Client: How does an antibody grip exposed β-strands where acidic and basic side chains lie among hydrophobic ones? Covering such a surface means taking water away from charged groups. My target is a MaoC-like domain-containing protein from Actinomycetes.

Target sequence: MSTSEITPGYTIPSFVVDPVDGEHIRQIALILDDPNPIHFDLHAVAAAGMGDREINQGGSTMAYIIDMITSWAGTRSALQRIKCRFRDNVRAGDVVTAGGTVLEVTGGGDNRRALCEVWVDRGDGTRVIDGTVVVAIPEE

Starting antibody Fv: VH: QVQLVQSGAEVKKPGASVKVSCKAFGYTFTEYSMHWVRQAPGQGLEWVGWIIPSGGIHRYAQKFQGRVTMTRDTSISTAYMELSRLRSDDTAVYYCARNEIFPLDDYLDYWGQGTMVTVSS VL: DIQMTQSPSSVSASVGDRVTIACQASQSVDEGVNWYQQRPGKAPQLLIYKASTLASGVPSRFSGSGSGTDFTLTINSLQPEDFATYYCQQDTTLDWTFGGGTKLEIK

A model of the two together, with the target as the first chain:
């Protein structure tokens, strides 16, 4: 990645998950020790009026943003701050797209950083999470 | 001694436009976003939007989309808010207020004195 | 948009009293609530940010608390200069929202 092209208005390369894997949702629930049955029990999902597919955790939806940033920046340590609002659910079988744009750049050399707006959308156009990140983009 | 100094009061007719300025003193203008917040007489605070000075990227509250334009001139450390197709319910005091871009603190630490905009037929 | 509901809309109290003002968000905003004080005829001033952190120069009689949807501003030992309107504001999104305000009147 050439960091000299990263200026306000820059579009971050998107990150697509096609499709969201129900088994992955269940695995993340176990790792996070999340007891909410909507992540692993289809009867609980249906009883809550949420359809017939597993519901992704907010942390898993935020992880799509983290994966987009890590792939773009080339290293996980580049992501210095993330602040997001959960807006809607992601379900097993959904297609989701993480996207973002650079709002501002500060610093220079090794201390160069970007403030970015980020989001995840479902295939039906619904915004499921949005927020901001700060990403290290040191000059080469 | 951070200070935000706004332009003077305006009286407008319905359908007109108004442009309010906010000149910044005592800090590096490009390190802070500029927010605009309005307050109708006897009412609460209403967020209008923000602009980031160096790149000019902005965001408007949905209510104002299509009617508000936020700009800036970094050479004179001044932000502007223009509101078009004015209605009587746009009568309010309009404040500018700053927010630190990095690490993006989400509060408004210094406010301008306010600009009264009156829309009357 | 996240709606911020303040209560009460006004309160009357005496110097030295303890006053508590409530703010409720329509959905969780974590700790992303700020409080502003607006004295009559003046611009608002930042009082508290991130639910509980006092802004520089704010007297220690002010405190904030809350997380999720329910937040409070407390003034211990009310002083005459605390006559003002108080606003909460959510800061967990790029679209900011203010509460309707609470007018504090000195009895």
């Amino acid at each position: 990645m050439s960091t000299s092209e990263i200026t306000p208005g820059y579009t971050i390369p998107s990150f697509v998950v096609d499709p969201v894997d129900g088994e992955h949702i269940r695995q993340i629930a176990l790792i996070l020790d999340d007891p909410n049955p909507i992540h692993f029990d289809l009867h609980a999902v249906a009883a809550a009026g949420m359809g017939d597919r597993e519901i992704n955790q907010g942390g898993s939806t935020m992880a799509y943003i983290i994966d987009m940033i890590t792939s773009w920046a080339g290293t996980r340590s580049a992501l210095q701050r993330i602040k997001c609002r959960f807006r809607d659910n992601v379900r097993a079988g959904d297609v989701v797209t993480a996207g973002g744009t650079v709002l501002e750049v500060t610093g220079g050399g090794d201390n160069r950083r970007a403030l970015c707006e980020v989001w995840v959308d479902r295939g039906d156009g619904t915004r499921v999470i949005d927020g901001t990140v700060v990403v290290a983009i040191p000059e080469e | 001694q951070v200070q935000l100094v706004q332009s003077g009061a305006e009286v407008k007719k319905p359908g007109a436009s108004v442009k309010v300025s906010c000149k910044a003193f005592g800090y590096t203008f490009t390190e802070y976003s500029m927010h605009w917040v309005r307050q109708a007489p006897g009412q609460g605070l209403e967020w209008v939007g923000w602009i980031i000075p160096s790149g000019g990227i902005h965001r408007y509250a949905q209510k104002f989309q299509g009617r508000v334009t936020m700009t800036r001139d970094t050479s004179i450390s001044t932000a502007y808010m223009e509101l078009s197709r004015l209605r009587s319910d746009d009568t309010a005091v309009y404040y500018c207020a700053r927010n630190e871009i990095f690490p993006l603190d989400d509060y408004l630490d210094y406010w301008g004195q306010g600009t009264m905009v009156t829309v009357s037929s | 948009d996240i709606q911020m509901t303040q209560s009460p809309s006004s309160v009357s109290a005496s110097v030295g009293d303890r006053v508590t003002i409530a703010c409720q968000a329509s959905q969780s905003v974590d700790e992303g609530v700020n409080w502003y004080q607006q004295r009559p005829g003046k611009a608002p001033q930042l009082l508290i940010y991130k639910a509980s952190t006092l802004a520089s120069g704010v007297p220690s009689r002010f405190s904030g608390s809350g997380s999720g949807t329910d937040f409070t501003l407390t003034i211990n030992s009310l002083q005459p200069e605390d006559f003002a309107t108080y606003y909460c504001q959510q800061d967990t999104t790029l679209d900011w929202t203010f509460g309707g305000g609470t007018k504090l009147e000195i009895k």

Consultant: It is a matter of matching both shape and charge. Every structure and binding outcome here comes from computation rather than experiment. H: and L: mark the antibody's heavy and light chains, and target residues have no prefix. Numbering runs sequentially along each chain.

Client: What does L:G32Y do? This CDR-L1 glycine has no lasting contact with the target.

Consultant: It is predicted to strengthen binding. The tyrosine lies against K83, although H:L104 loses its contact with L115. The ring probably covers the lysine's hydrocarbon stem, which glycine cannot do. This mutant becomes the reference, the best design so far, on which further substitutions are built and judged.

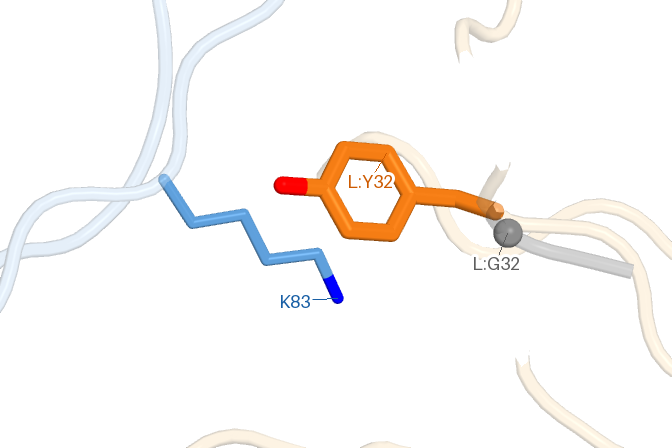
L:G32Y beside K83, with the old residue in gray, the new side chain in orange and the target in blue. These views use one predicted model apiece and draw its polar contacts as dashes; the text counts only contacts that most of the models share.

Client: And H:F102Y? In CDR-H3, the phenylalanine nestles among E104, T106, R113, A114, L115 and V134.

Consultant: The modelled interaction gets far weaker. No reliable binding arrangement emerges, so there are no new contacts to interpret. The ring's niche may be too snug for an added hydroxyl, or may offer it no hydrogen-bond partner.

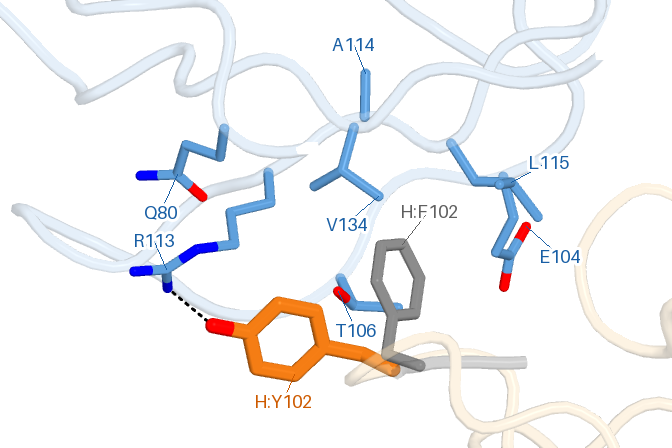
H:F102Y with target residues Q80, E104, T106, R113, A114, L115 and V134.

Client: What about H:F102E/L:D91S? It replaces that same ring, plus a CDR-L3 aspartate that holds K83 through a salt bridge and a backbone hydrogen bond.

Consultant: That is a large predicted loss, and the antibody's placement is again uncertain. Glutamate puts charge where an aromatic ring fits, while serine removes the charge paired with K83. Either could be costly, and this mutant cannot separate them.

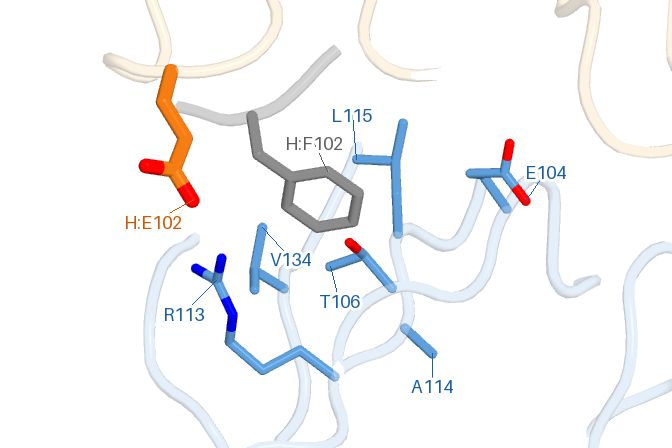
H:F102E laid onto the reference pose, among E104, T106, R113, A114, L115 and V134.

Client: How does H:G55L fare? That CDR-H2 glycine makes no consistent contact.

Consultant: It is predicted to impair binding severely. Leucine reaches P8 in a target loop, but H:F102 loses touch with V134. Perhaps accommodating a branched, nonpolar group here shifts the antibody enough to disturb the phenylalanine's fit.

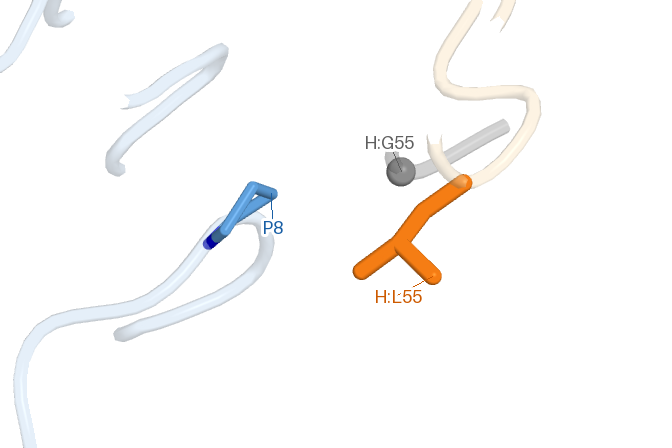
H:G55L next to the target's P8.

Client: H:D106 in CDR-H3 forms a salt bridge with K83. What happens with H:D106L?

Consultant: Predicted binding becomes much weaker. Leucine only grazes K83, L:L94 loses contact with L103, and L:K50 sits near the similarly positive R81. Leucine resembles aspartate in shape, so the missing negative charge beside this basic patch is the likely cause.

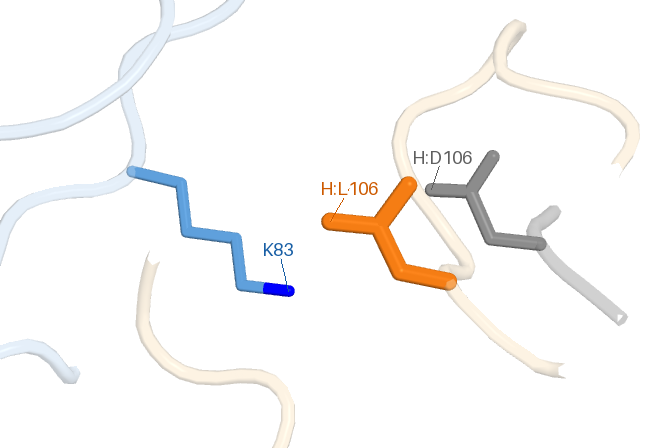
H:D106L and the target's K83.

Client: And H:I52V/L:L94Q? The CDR-H2 isoleucine rests on L103 and E104, and the CDR-L3 leucine on L103, E117 and T132.

Consultant: Together they are predicted to weaken binding greatly, leaving no trustworthy model of the complex. Both original residues meet L103, so shortening one and making the other polar plausibly undoes a shared hydrophobic patch. Their separate costs are unknown.

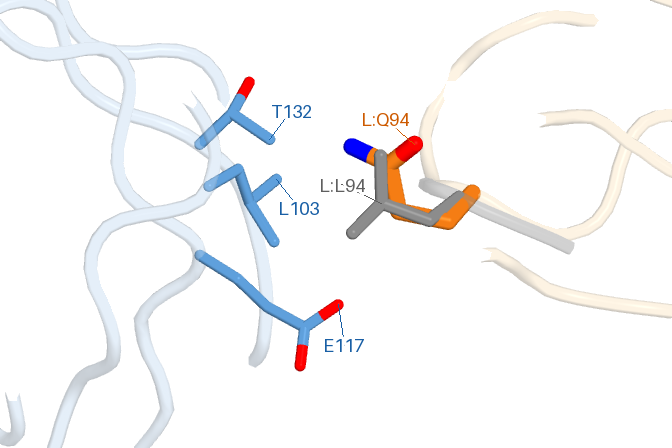
L:L94Q with target residues L103, E117 and T132.

Client: What of H:P103G? This CDR-H3 proline just brushes R81.

Consultant: It gives a predicted gain. The glycine makes a backbone hydrogen bond with R81. Proline restricts the main chain and lacks an amide hydrogen, so glycine may free the loop to settle more favorably. The reference now carries L:G32Y/H:P103G.

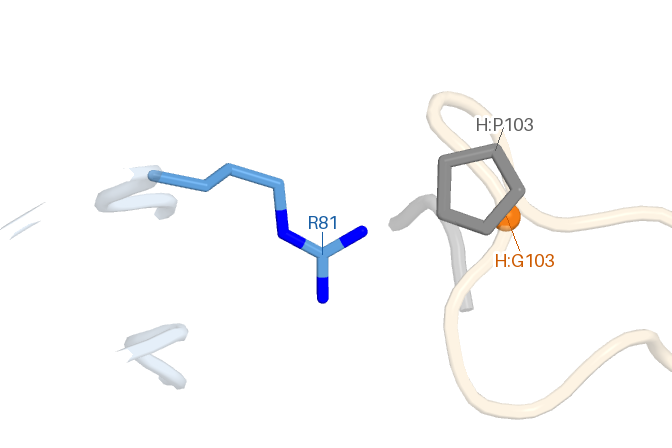
H:P103G beside the target's R81.

Client: In this reference, H:D106 pairs with both R81 and K83, while L:T93 in CDR-L3 leans on R85. What does H:D106F/L:T93V do?

Consultant: The modelled interaction weakens sharply. Phenylalanine meets K83 and T132, valine stays against R85, and H:L104 gains contact with R81 and I82 plus a backbone hydrogen bond to K83. However, the aspartate's salt bridges vanish, and L:L94 leaves L103 and E117. Given H:D106L, I suspect that extra packing cannot replace the charge, though the valine may contribute to the loss.

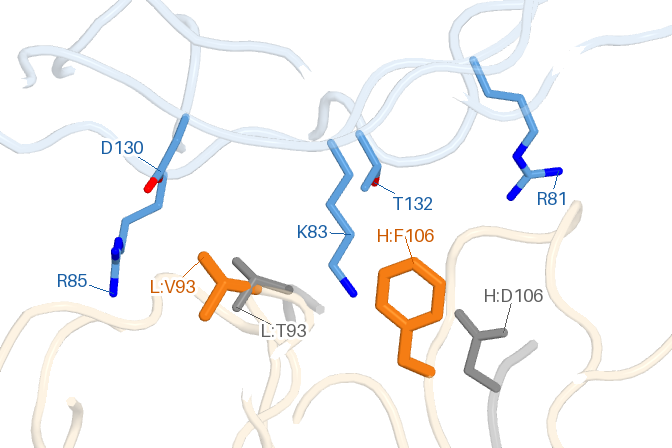
H:D106F/L:T93V with R81, K83, R85, D130 and T132.

Client: How about H:S54A/H:I101F? The CDR-H2 serine hydrogen-bonds to E104, and the CDR-H3 isoleucine lies against that same glutamate.

Consultant: The predicted loss is large. Alanine touches E104 without the hydrogen bond, phenylalanine contacts L115 instead of E104, and H:I52 loses L103. Backbone hydrogen bonds appear between H:G55 and E104 and between H:F102 and R113, and L:T92 meets R85. These apparently fail to offset the altered fit around E104, but neither substitution can be singled out.

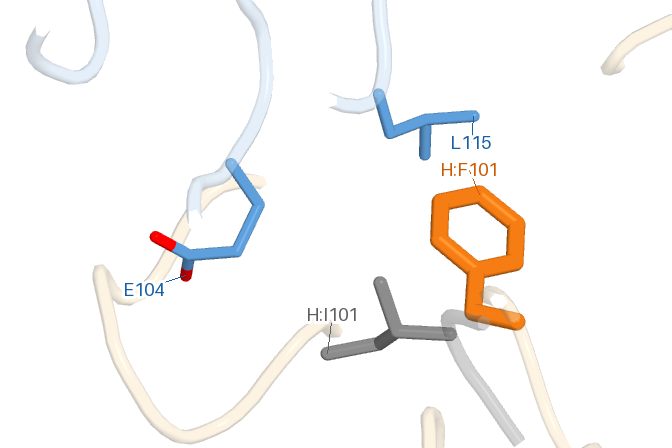
H:I101F with target residues E104 and L115.

Client: What if only that isoleucine against E104 changes, as in H:I101N?

Consultant: That is predicted to impair binding. Asparagine makes only glancing contact with E104 and L115. It may pay for shedding water without finding a hydrogen bond in return.

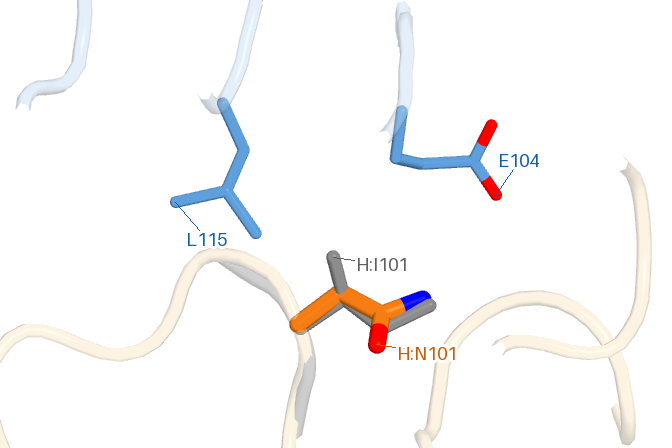
H:I101N near E104 and L115.

Client: And H:S54T, at the serine that hydrogen-bonds to E104?

Consultant: Predicted binding is essentially unchanged. Threonine keeps the hydrogen bond and adds packing against E104, while L:T92 gains contact with R85. The shared hydroxyl seems to matter more than the added methyl. The reference keeps serine.

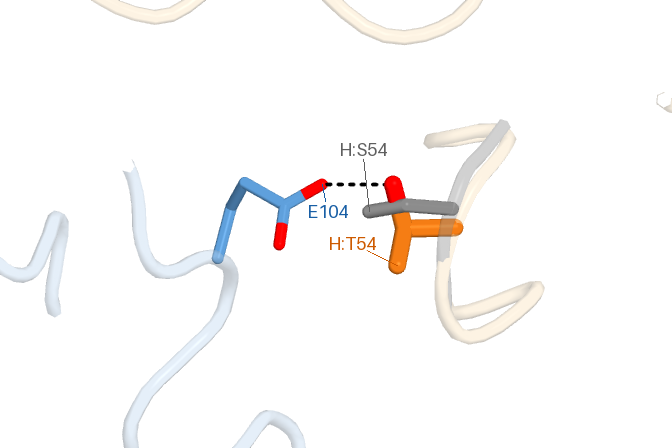
H:S54T beside the target's E104.

Client: What about H:G55N/L:T92L? The glycine now skims P8 and E104, and the CDR-L3 threonine lightly touches K83 and R85.

Consultant: The pair is predicted to improve binding, and both enter the reference. Asparagine rests on P8 and hydrogen-bonds to E104 and the L103 backbone. Leucine lies against C84 and R85, and L:Q27 also reaches R85, though H:G103 loses its hydrogen bond to R81. Unlike leucine at H:55, asparagine can satisfy nearby polar groups, which may explain the contrast. Still, neither substitution is assessed alone, so the credit belongs to the pair.

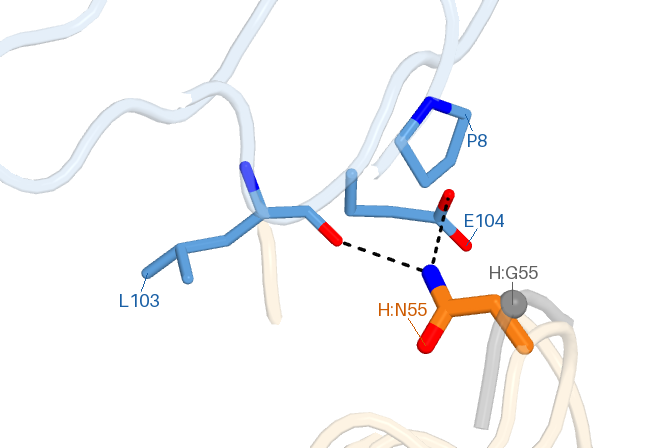
H:G55N with target residues P8, L103 and E104.

Client: How does H:I101L compare? The isoleucine still sits against E104.

Consultant: The modelled interaction stays about level, so isoleucine remains. Leucine only brushes E104 and L115, just as asparagine does, so contacts do not explain their different outcomes. Aliphatic character may be what suits this part of the loop.

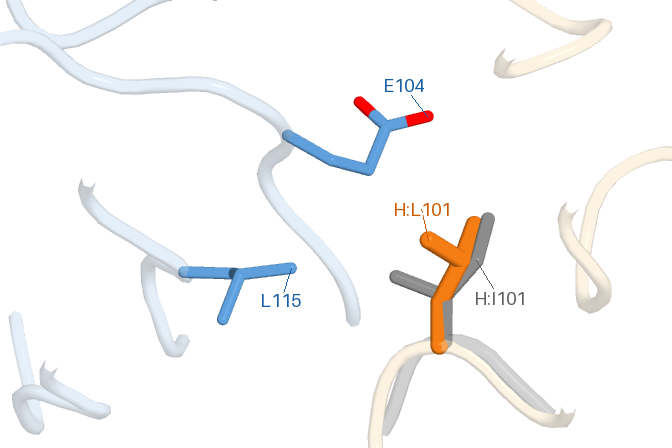
H:I101L near E104 and L115.

Client: And H:L104E? This CDR-H3 leucine has only a faint contact with R81.

Consultant: There is no clear predicted gain or loss, and the reference keeps leucine. Glutamate likewise hardly reaches R81 and forms no salt bridge. An opposite charge probably helps little unless it is held close to its partner.

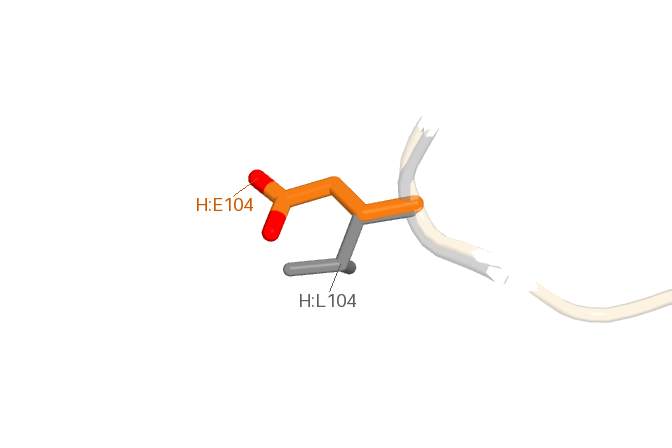
H:L104E, with no target residue close enough to be drawn.

Client: Which design is best overall?

Consultant: The one carrying H:G55N/H:P103G/L:G32Y/L:T92L. It is predicted to bind far more strongly than the start, and its interface is modelled with confidence.

Its sequence: VH: QVQLVQSGAEVKKPGASVKVSCKAFGYTFTEYSMHWVRQAPGQGLEWVGWIIPSNGIHRYAQKFQGRVTMTRDTSISTAYMELSRLRSDDTAVYYCARNEIFGLDDYLDYWGQGTMVTVSS VL: DIQMTQSPSSVSASVGDRVTIACQASQSVDEYVNWYQQRPGKAPQLLIYKASTLASGVPSRFSGSGSGTDFTLTINSLQPEDFATYYCQQDLTLDWTFGGGTKLEIK

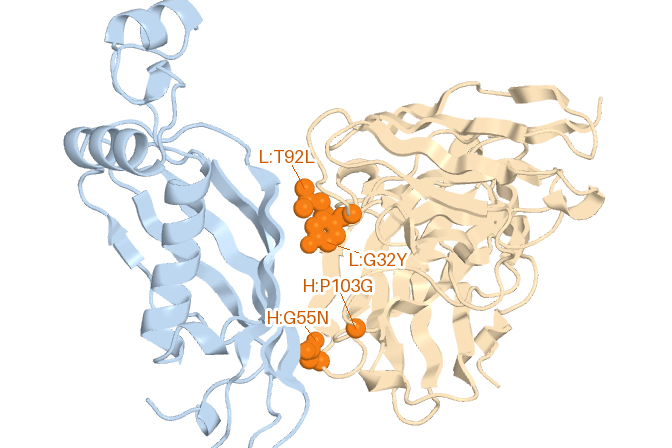
The whole final complex, with the target in pale blue, the antibody in pale orange and side chains that differ from the start as orange spheres.

Client: So what does this target want from a binder?

Consultant: The predictions favor hydrophobic anchors alongside well-placed charges. Phenylalanine at H:102 fills the niche by L115 and V134, while aliphatic H:I52, H:I57 and L:L94 gather around L103. The basic patch calls for acids, with H:D106 pairing with R81 and K83, and L:D91 with K83. The final model also pairs L:D1 with R85 and R87, and H:R59 with E117, although no mutant probes those positions.

Around E104, the predictions favor a small hydroxyl side chain at H:54 and isoleucine or leucine at H:101. They also favor tyrosine at L:32 against K83, glycine at H:103, and asparagine at H:55 together with leucine at L:92. They argue against tyrosine at H:102, leucine at H:55, asparagine at H:101, and trading the charge at H:106 for hydrophobic bulk, even when new contacts appear.